Designing a nanobody against a Giardia cystatin domain protein

A leucine on a loop, flanked by an aspartate and a lysine, marks one site on the cystatin domain-containing protein of Giardia intestinalis. A nanobody modelled against this site was edited by a script, with each candidate made from and compared with the best design so far, called the parent. Every structure and every effect on binding described here was predicted by computation, not measured.

Target sequence: MLVGGWTELAPADINGKVREAAAAKIAEEVSGATIAEVIKASSQVVRGVNTMLLTRLSTGAHYIVVVWFDLKNYVVTTLKEYTGSLASFTWPIRE

Starting nanobody: QVKLEESGGGSVQTGGSLRLTCAASGRTSRIAIVGWFRQAPGKEREFVSGILLSDGYTGYADSVKGRFTISRDNAKNTVDLQMNSLKPEDTAIYYCAAIARGVRGRGDNFFGYWGQGTQVTVSS

In silico complex, binder last:
Amino acid sequence: MLVGGWTELAPADINGKVREAAAAKIAEEVSGATIAEVIKASSQVVRGVNTMLLTRLSTGAHYIVVVWFDLKNYVVTTLKEYTGSLASFTWPIRE
Amino acid sequence: QVKLEESGGGSVQTGGSLRLTCAASGRTSRIAIVGWFRQAPGKEREFVSGILLSDGYTGYADSVKGRFTISRDNAKNTVDLQMNSLKPEDTAIYYCAAIARGVRGRGDNFFGYWGQGTQVTVSS
């Protein structure tokens, strides 16, 4: 079972290496795209730290990105386009 | 609110062993992960090992895997690092560090609490 609940983060609270890992994976998987804004962010202590981001890309598309810090490496474990309304956005449930 | 204190450092010959202890005090129920870092003269501080206190899940830097073992004693609020087969390259100041529940990741490091360090010296 996971340790701790999710904590909402302000943009200034986002780990720089998490941002780098997310940006690198987006550039790789969404050709030519960059992260224009991190709209929402949340973190959770598990076997390491999960950070979940709702991002807006340079293309205008929105993506949910999860980066897992496994005590050694930063690994992107989710990259999924979000097509719903931002006004009704809620974090997906994680276990 | 959380204080970390390292002990067990010292001098040893190549091939020897040392055991470091990190003792936590204060609001220790907030601590979720404890790690060991080290810094050799003229080098950047580097991750050595970490442990999740709830279930004992561990991580190790490649340079120490197989030689170092991290363990915890939740009743005593301690985390130990058993260091075997020590090499001169292991000479450094060793720091205990912790990630609390509700972690903020400002900057490049999730570890928000740090001890003062303990010297480990491995002679050839």

Residues are numbered sequentially along each chain, not by an antibody scheme. At the start, the target's Leu71 lay against binder residues Ile33 in CDR1, Phe47 in the framework and Tyr57 in CDR2. The binder's Asp55, Asp62 and Arg104 formed salt bridges with the target's Arg47, Lys72 and Asp13, respectively.

The first candidate had aspartate in place of Leu52 in CDR2 and proline in place of Phe110 in CDR3, and it was a far poorer predicted binder. In the parent, Leu52 rested on the target's Val46 and Arg47, and Phe110 on its Asn15, Val18, Val49, Phe69 and Tyr74. The candidate could not be placed reliably, perhaps because it gave up two large nonpolar side chains.

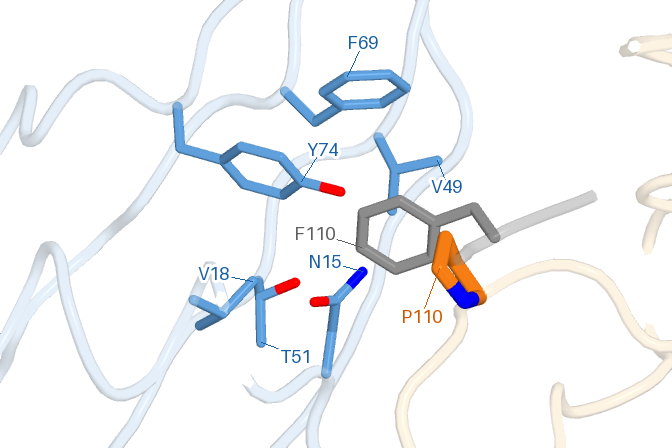
Proline (new side chain, orange) in place of Phe110 (old, gray), with target residues (blue) including Val18, Val49, Phe69 and Tyr74. Throughout, dashed lines are the polar contacts of just the one model drawn; the description keeps to bonds found in a majority of the models.

Leucine in place of both Ile33 and Gly50, with aspartate in place of Ser54, was computed to be unfavorable. Ile33 had touched the target's Val45, Gly48 and Leu71, while in CDR2 Gly50 grazed that leucine and Ser54 had no lasting partner. No dependable complex emerged, so crowding around the target's Leu71 is only a possible explanation.

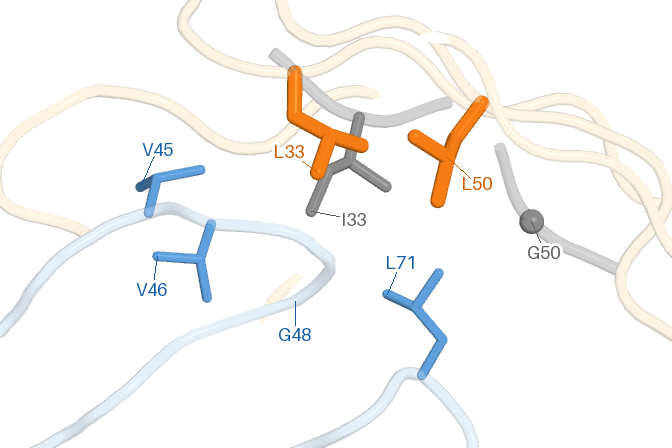
Leucines in place of Ile33 and Gly50, with target Val45, Val46, Gly48 and Leu71.

Lysine in place of Ala32, methionine in place of Leu52 and serine in place of Asn109, one edit in each CDR, were predicted to stabilize the complex greatly. Lys32 stayed on the target's Val45, and Ser109 still only brushed its Asn15. Met52 lay on the target's Val45 and Val46, where leucine had met Val46 and Arg47, and binder Tyr57 gained a hydrogen bond to the backbone of target Asp70. Flexible, nonpolar methionine may have suited the valines, but no edit was tested alone. All three were carried forward.

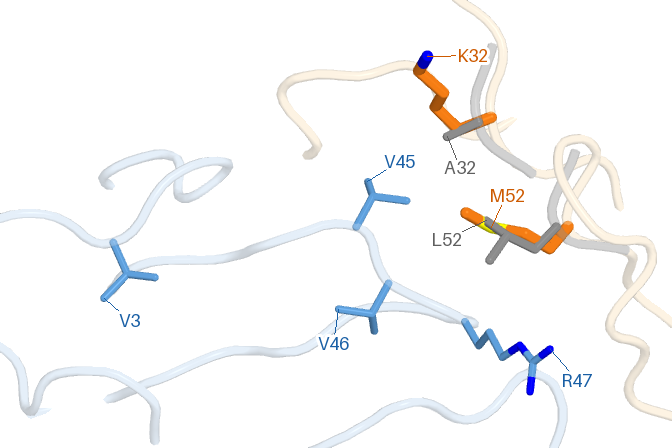
Methionine in place of Leu52 and lysine in place of Ala32, near target Val45, Val46 and Arg47.

With aspartate in place of Tyr57, leucine in place of Arg106 and methionine in place of Ser109, the next candidate was a much poorer predicted binder. Asp57 formed a salt bridge with the target's Arg47 but lacked the tyrosine's contacts with its Leu71 and Asp70. In CDR3, Leu106 lost a salt bridge to target Asp13 and a hydrogen bond to the backbone of Ala12. The new charge pair apparently could not repay these losses.

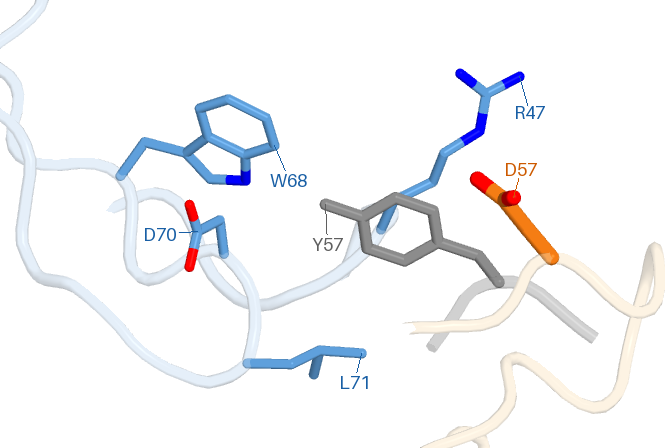
Aspartate in place of Tyr57, with target Arg47, Trp68, Asp70 and Leu71.

Glycine in place of Ile33 was predicted to destabilize the complex. Contact with the target's Val45, Gly48 and Leu71 vanished at this position, and binder Val103 lost its hydrogen bond to target Ser43. This single edit suggests that isoleucine usefully filled the space between those nonpolar groups.

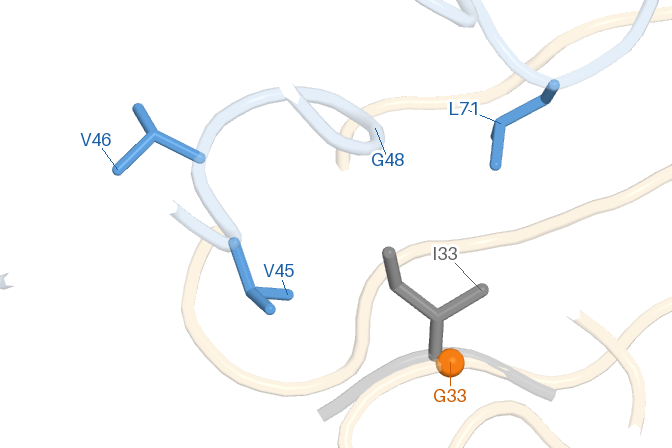
Glycine in place of Ile33, with target Val45, Val46, Gly48 and Leu71.

Valine in place of Met52 and lysine in place of Arg104 gave a poorer predicted binder. The shorter valine left the target's Val45 and Val46 for Arg47. In CDR3, Lys104 preserved the salt bridge to target Asp13 but no longer reached Leu9, and binder Tyr57 lost its hold on the target's Asp70 and Leu71. Keeping the charge seemingly did not make up for lost packing.

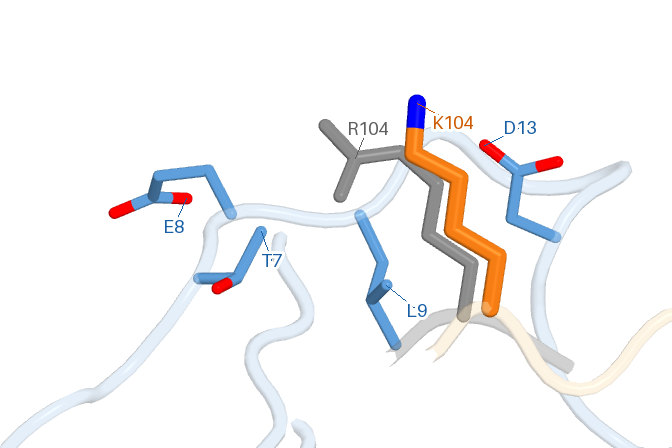
Lysine in place of Arg104, with target Thr7, Glu8, Leu9 and Asp13.

In CDR3, glutamate in place of Ile99 and tryptophan in place of Arg106 were computed to be strongly unfavorable. Ile99 had skimmed the target's Val45 and Val49, and Arg106 had paired with its Asp13. The binding geometry became uncertain, though a charge beside valines and a missing salt bridge are both plausible costs.

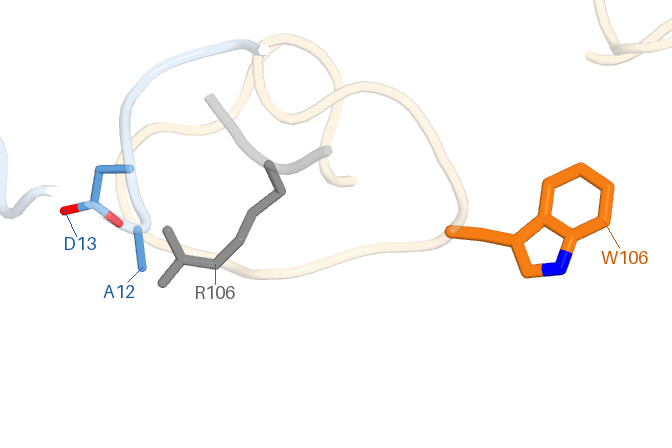
Tryptophan in place of Arg106, overlaid on the parent's pose, with target Ala12 and Asp13.

Histidine in place of Gly50, glutamate in place of Asp55 and phenylalanine in place of Ile99 made a far poorer predicted binder. Each edit enlarged a residue, beside the target's Leu71, Arg47 and the Val45 and Val49 pair, respectively. Room may have been lacking, but there was no trustworthy model to show it.

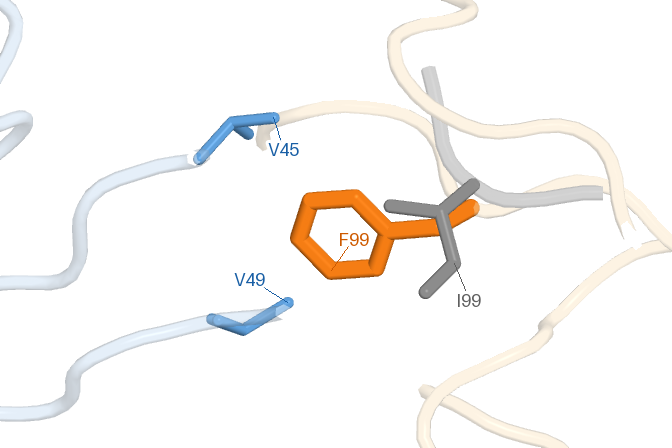
Phenylalanine in place of Ile99, with target Val45 and Val49.

Alanine in place of Val103 and phenylalanine in place of Arg104 were predicted to destabilize the complex severely. The small alanine kept contact with the target's Val49 but lost Ser43 and Val45. Phe104 lay against the target's Thr7, Leu9 and Asp13, yet offered the aspartate no positive charge. Either loss could have contributed.

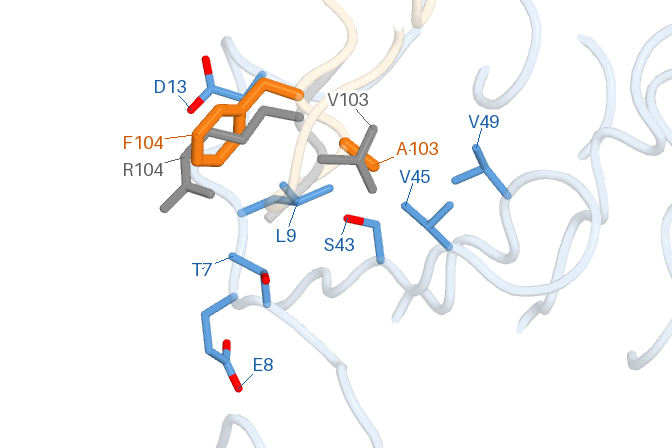
Phenylalanine in place of Arg104 and alanine in place of Val103, near target Leu9, Asp13, Ser43, Val45 and Val49.

Arginine in place of Leu53 in CDR2 and phenylalanine in place of Gly107 in CDR3 yielded a better predicted binder, which became the parent. Neither new residue touched the target consistently, and the binder lost hydrogen bonds from position 107 to target Gly16 and from Val103 to target Ser43. Elsewhere, binder Tyr60 gained a backbone hydrogen bond with target Leu71, and binder Asp108 settled against target Asn15. The benefit may have been indirect, since contacts at the edited positions do not explain it.

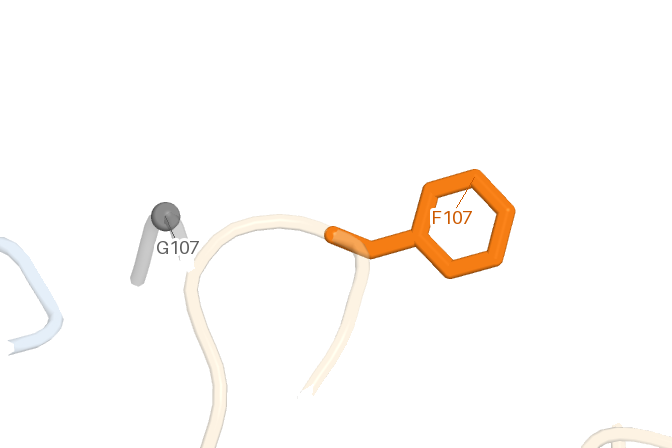
Phenylalanine in place of Gly107, with the earlier binder overlaid on the candidate's pose and no target residue near enough to draw.

Glycine in place of Tyr57 was computed to be highly unfavorable. The tyrosine had spanned the target's Arg47 and Leu71 while hydrogen bonding to the backbone of Asp70. Without it the nanobody found no convincing position, which suggests that this side chain was an anchor.

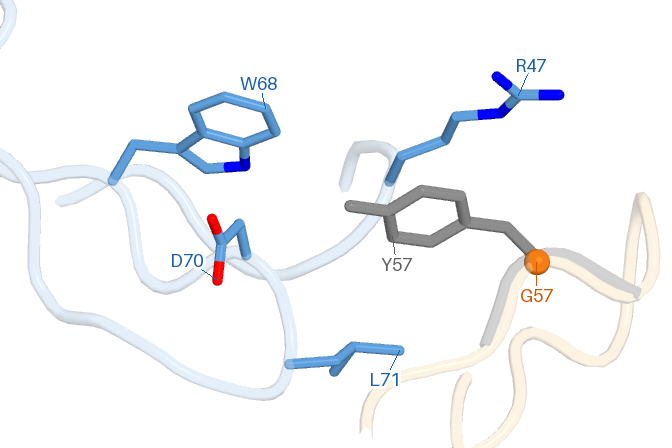
Glycine in place of Tyr57, overlaid on the parent's pose, with target Arg47, Trp68, Asp70 and Leu71.

A candidate with leucine in place of Lys32 and proline in place of Phe110 was a much poorer predicted binder. Leu32 maintained contact with the target's Val45. Pro110 touched the target's Asn15 and Val49 but fell short of Val18, Phe69 and Tyr74, making the vacated hydrophobic patch the likelier cause.

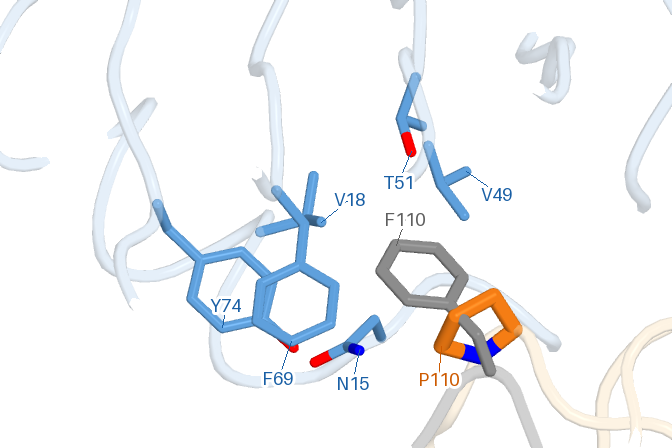
Proline in place of Phe110, near target Asn15, Val18, Val49, Phe69 and Tyr74.

Threonine in place of Tyr57 was predicted to destabilize the complex greatly. As with glycine, no reliable arrangement was found. Threonine has a hydroxyl group, but it was probably too short to bridge the target's Arg47, Asp70 and Leu71.

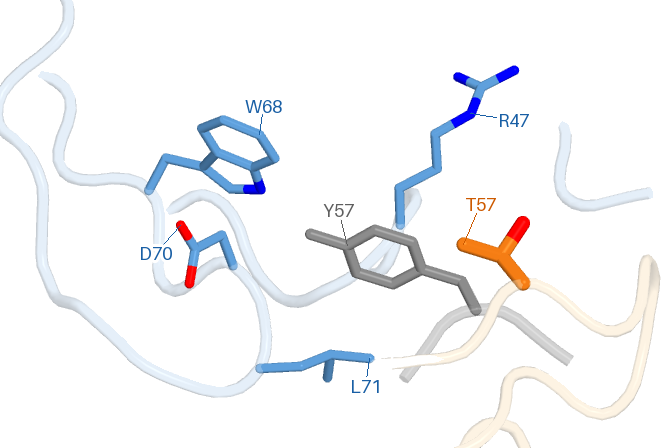
Threonine in place of Tyr57, with target Arg47, Trp68, Asp70 and Leu71.

Asparagine in place of Gly59 in CDR2 was computed to be strongly unfavorable. Where glycine had hardly met the target's Leu71, asparagine hydrogen bonded to its Asp70 and pressed against Leu71 and Lys72. However, binder Tyr57 and Tyr60 lost their hydrogen bonds to the backbone of that loop. The new contacts seem to have displaced more valuable ones.

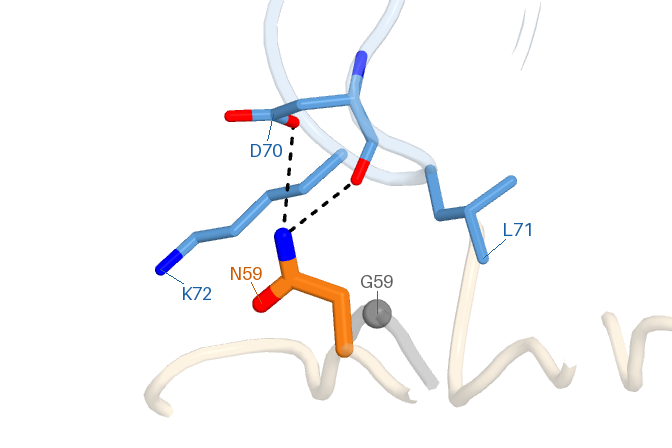
Asparagine in place of Gly59, with target Asp70, Leu71 and Lys72.

Tryptophan in place of Asp55, aspartate in place of Tyr57 and histidine in place of Phe110 produced a far poorer predicted binder. Trp55 made no lasting contact, and Asp57 took over the salt bridge to target Arg47 while giving up Asp70 and Leu71. The more polar His110 hydrogen bonded to the target's Asn15 and kept Val49, Phe69 and Tyr74, but lost Val18. Reduced nonpolar contact may have been the shared cost.

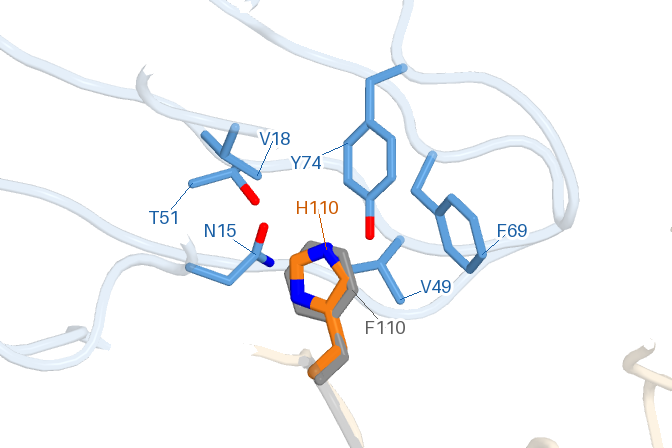
Histidine in place of Phe110, near target Asn15, Val18, Val49, Phe69 and Tyr74.

Threonine in place of Gly50 and phenylalanine in place of Tyr57 were predicted to destabilize the complex severely. The nanobody shifted, with Thr50 meeting the target's Leu71 and binder Phe47 and Tyr60 losing their contacts with it. Phe57, which has no hydroxyl, retained only the target's Arg47. Added bulk, the lost hydrogen bond to target Asp70, or both may have been responsible.

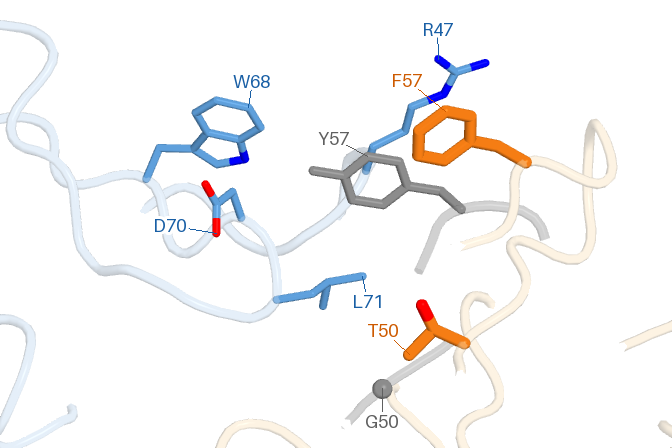
Phenylalanine in place of Tyr57 and threonine in place of Gly50, with target Arg47, Trp68, Asp70 and Leu71.

Proline in place of Gly105 in CDR3 gave a far better predicted binder and was carried forward. The parent's glycine had no persistent contact, whereas proline rested on the target's Leu9 and Asp13. Binder Arg104 stopped packing against that aspartate but kept the salt bridge. The ring probably helped by covering the leucine, and it may also have stiffened the loop.

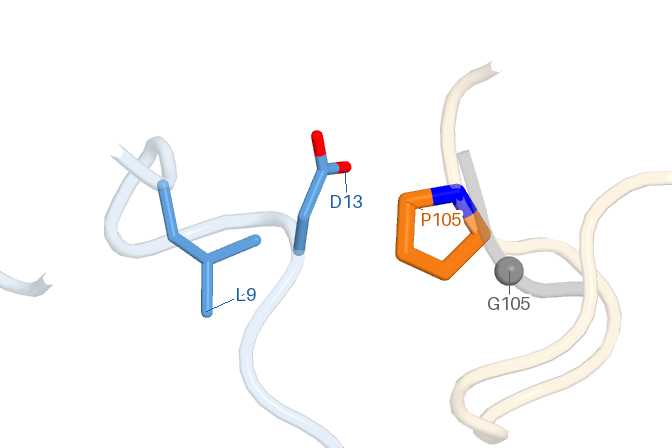
Proline in place of Gly105, with target Leu9 and Asp13.

Phenylalanine in place of Ile33, tyrosine in place of Arg104 and histidine in place of Asp108 were computed to be very unfavorable. The edits added bulk near the target's Val45 and Leu71, removed a charge partner of its Asp13, and replaced a residue that hydrogen bonded to its Gly16 backbone. With no credible model of the complex, the cause remained open.

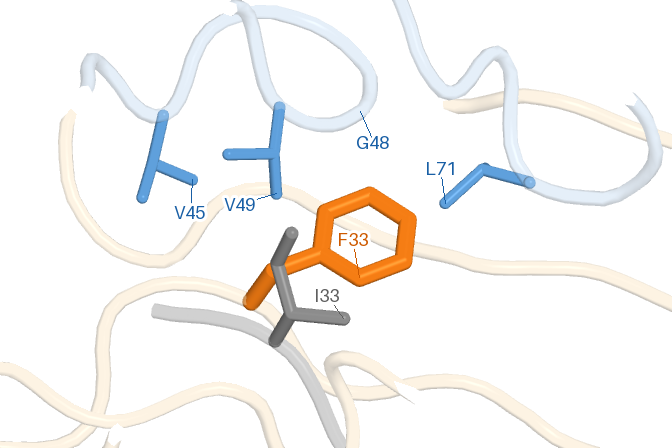
Phenylalanine in place of Ile33, with target Val45, Gly48, Val49 and Leu71.

Glutamate in place of Ile33, leucine in place of Met52 and histidine in place of Asp108 resulted in a much poorer predicted binder. Glu33 only skirted the nonpolar surface that isoleucine had covered, presumably a poor setting for a charge. Leu52 kept the target's Arg47 but lost Val46, and His108 gave up the packing on target Asn15 and the hydrogen bond to Gly16.

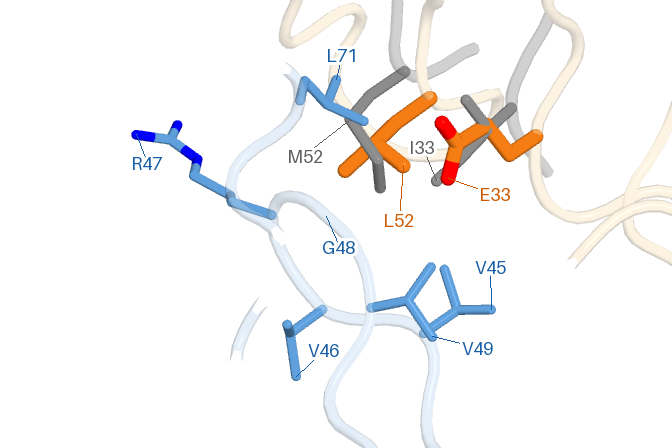
Leucine in place of Met52 and glutamate in place of Ile33, with target Val45 through Val49 and Leu71.

The best design overall was the candidate that introduced Pro105, which also carried Lys32, Met52, Arg53, Phe107 and Ser109. It was a far better predicted binder than the starting nanobody, and its interface was modelled with confidence.

Final nanobody: QVKLEESGGGSVQTGGSLRLTCAASGRTSRIKIVGWFRQAPGKEREFVSGIMRSDGYTGYADSVKGRFTISRDNAKNTVDLQMNSLKPEDTAIYYCAAIARGVRPRFDSFFGYWGQGTQVTVSS

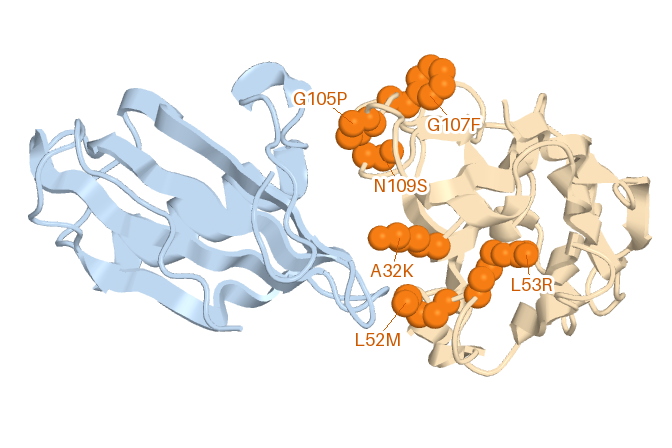
The whole final complex, with the target pale blue, the binder pale orange and side chains that differ from the start as orange spheres.

The predictions favored a binder built around Tyr57, with its ring and hydroxyl set against the target's Arg47, Asp70 and Leu71, and a medium-sized nonpolar Ile33 between the target's Val45 and Leu71. They also favored Pro105 against the target's Leu9 and Asp13. Single edits supported each of these choices. Evidence from combined edits pointed less directly to an aromatic Phe110 among the target's Val18, Val49, Phe69 and Tyr74, a flexible Met52 beside its Val46, and Asp108 by its Asn15 and Gly16. It likewise suggested keeping an acidic Asp55 opposite target Arg47 and a basic Arg104 opposite target Asp13.

The predictions disfavored shortening binder Tyr57, removing the side chain of Ile33 and, in combined edits, replacing Phe110 or putting a charge at position 33 or 99. They favored leaving binder Gly50 and Gly59 small, since candidates with larger residues there fared worse even when they made new contacts with the target's Leu71 loop.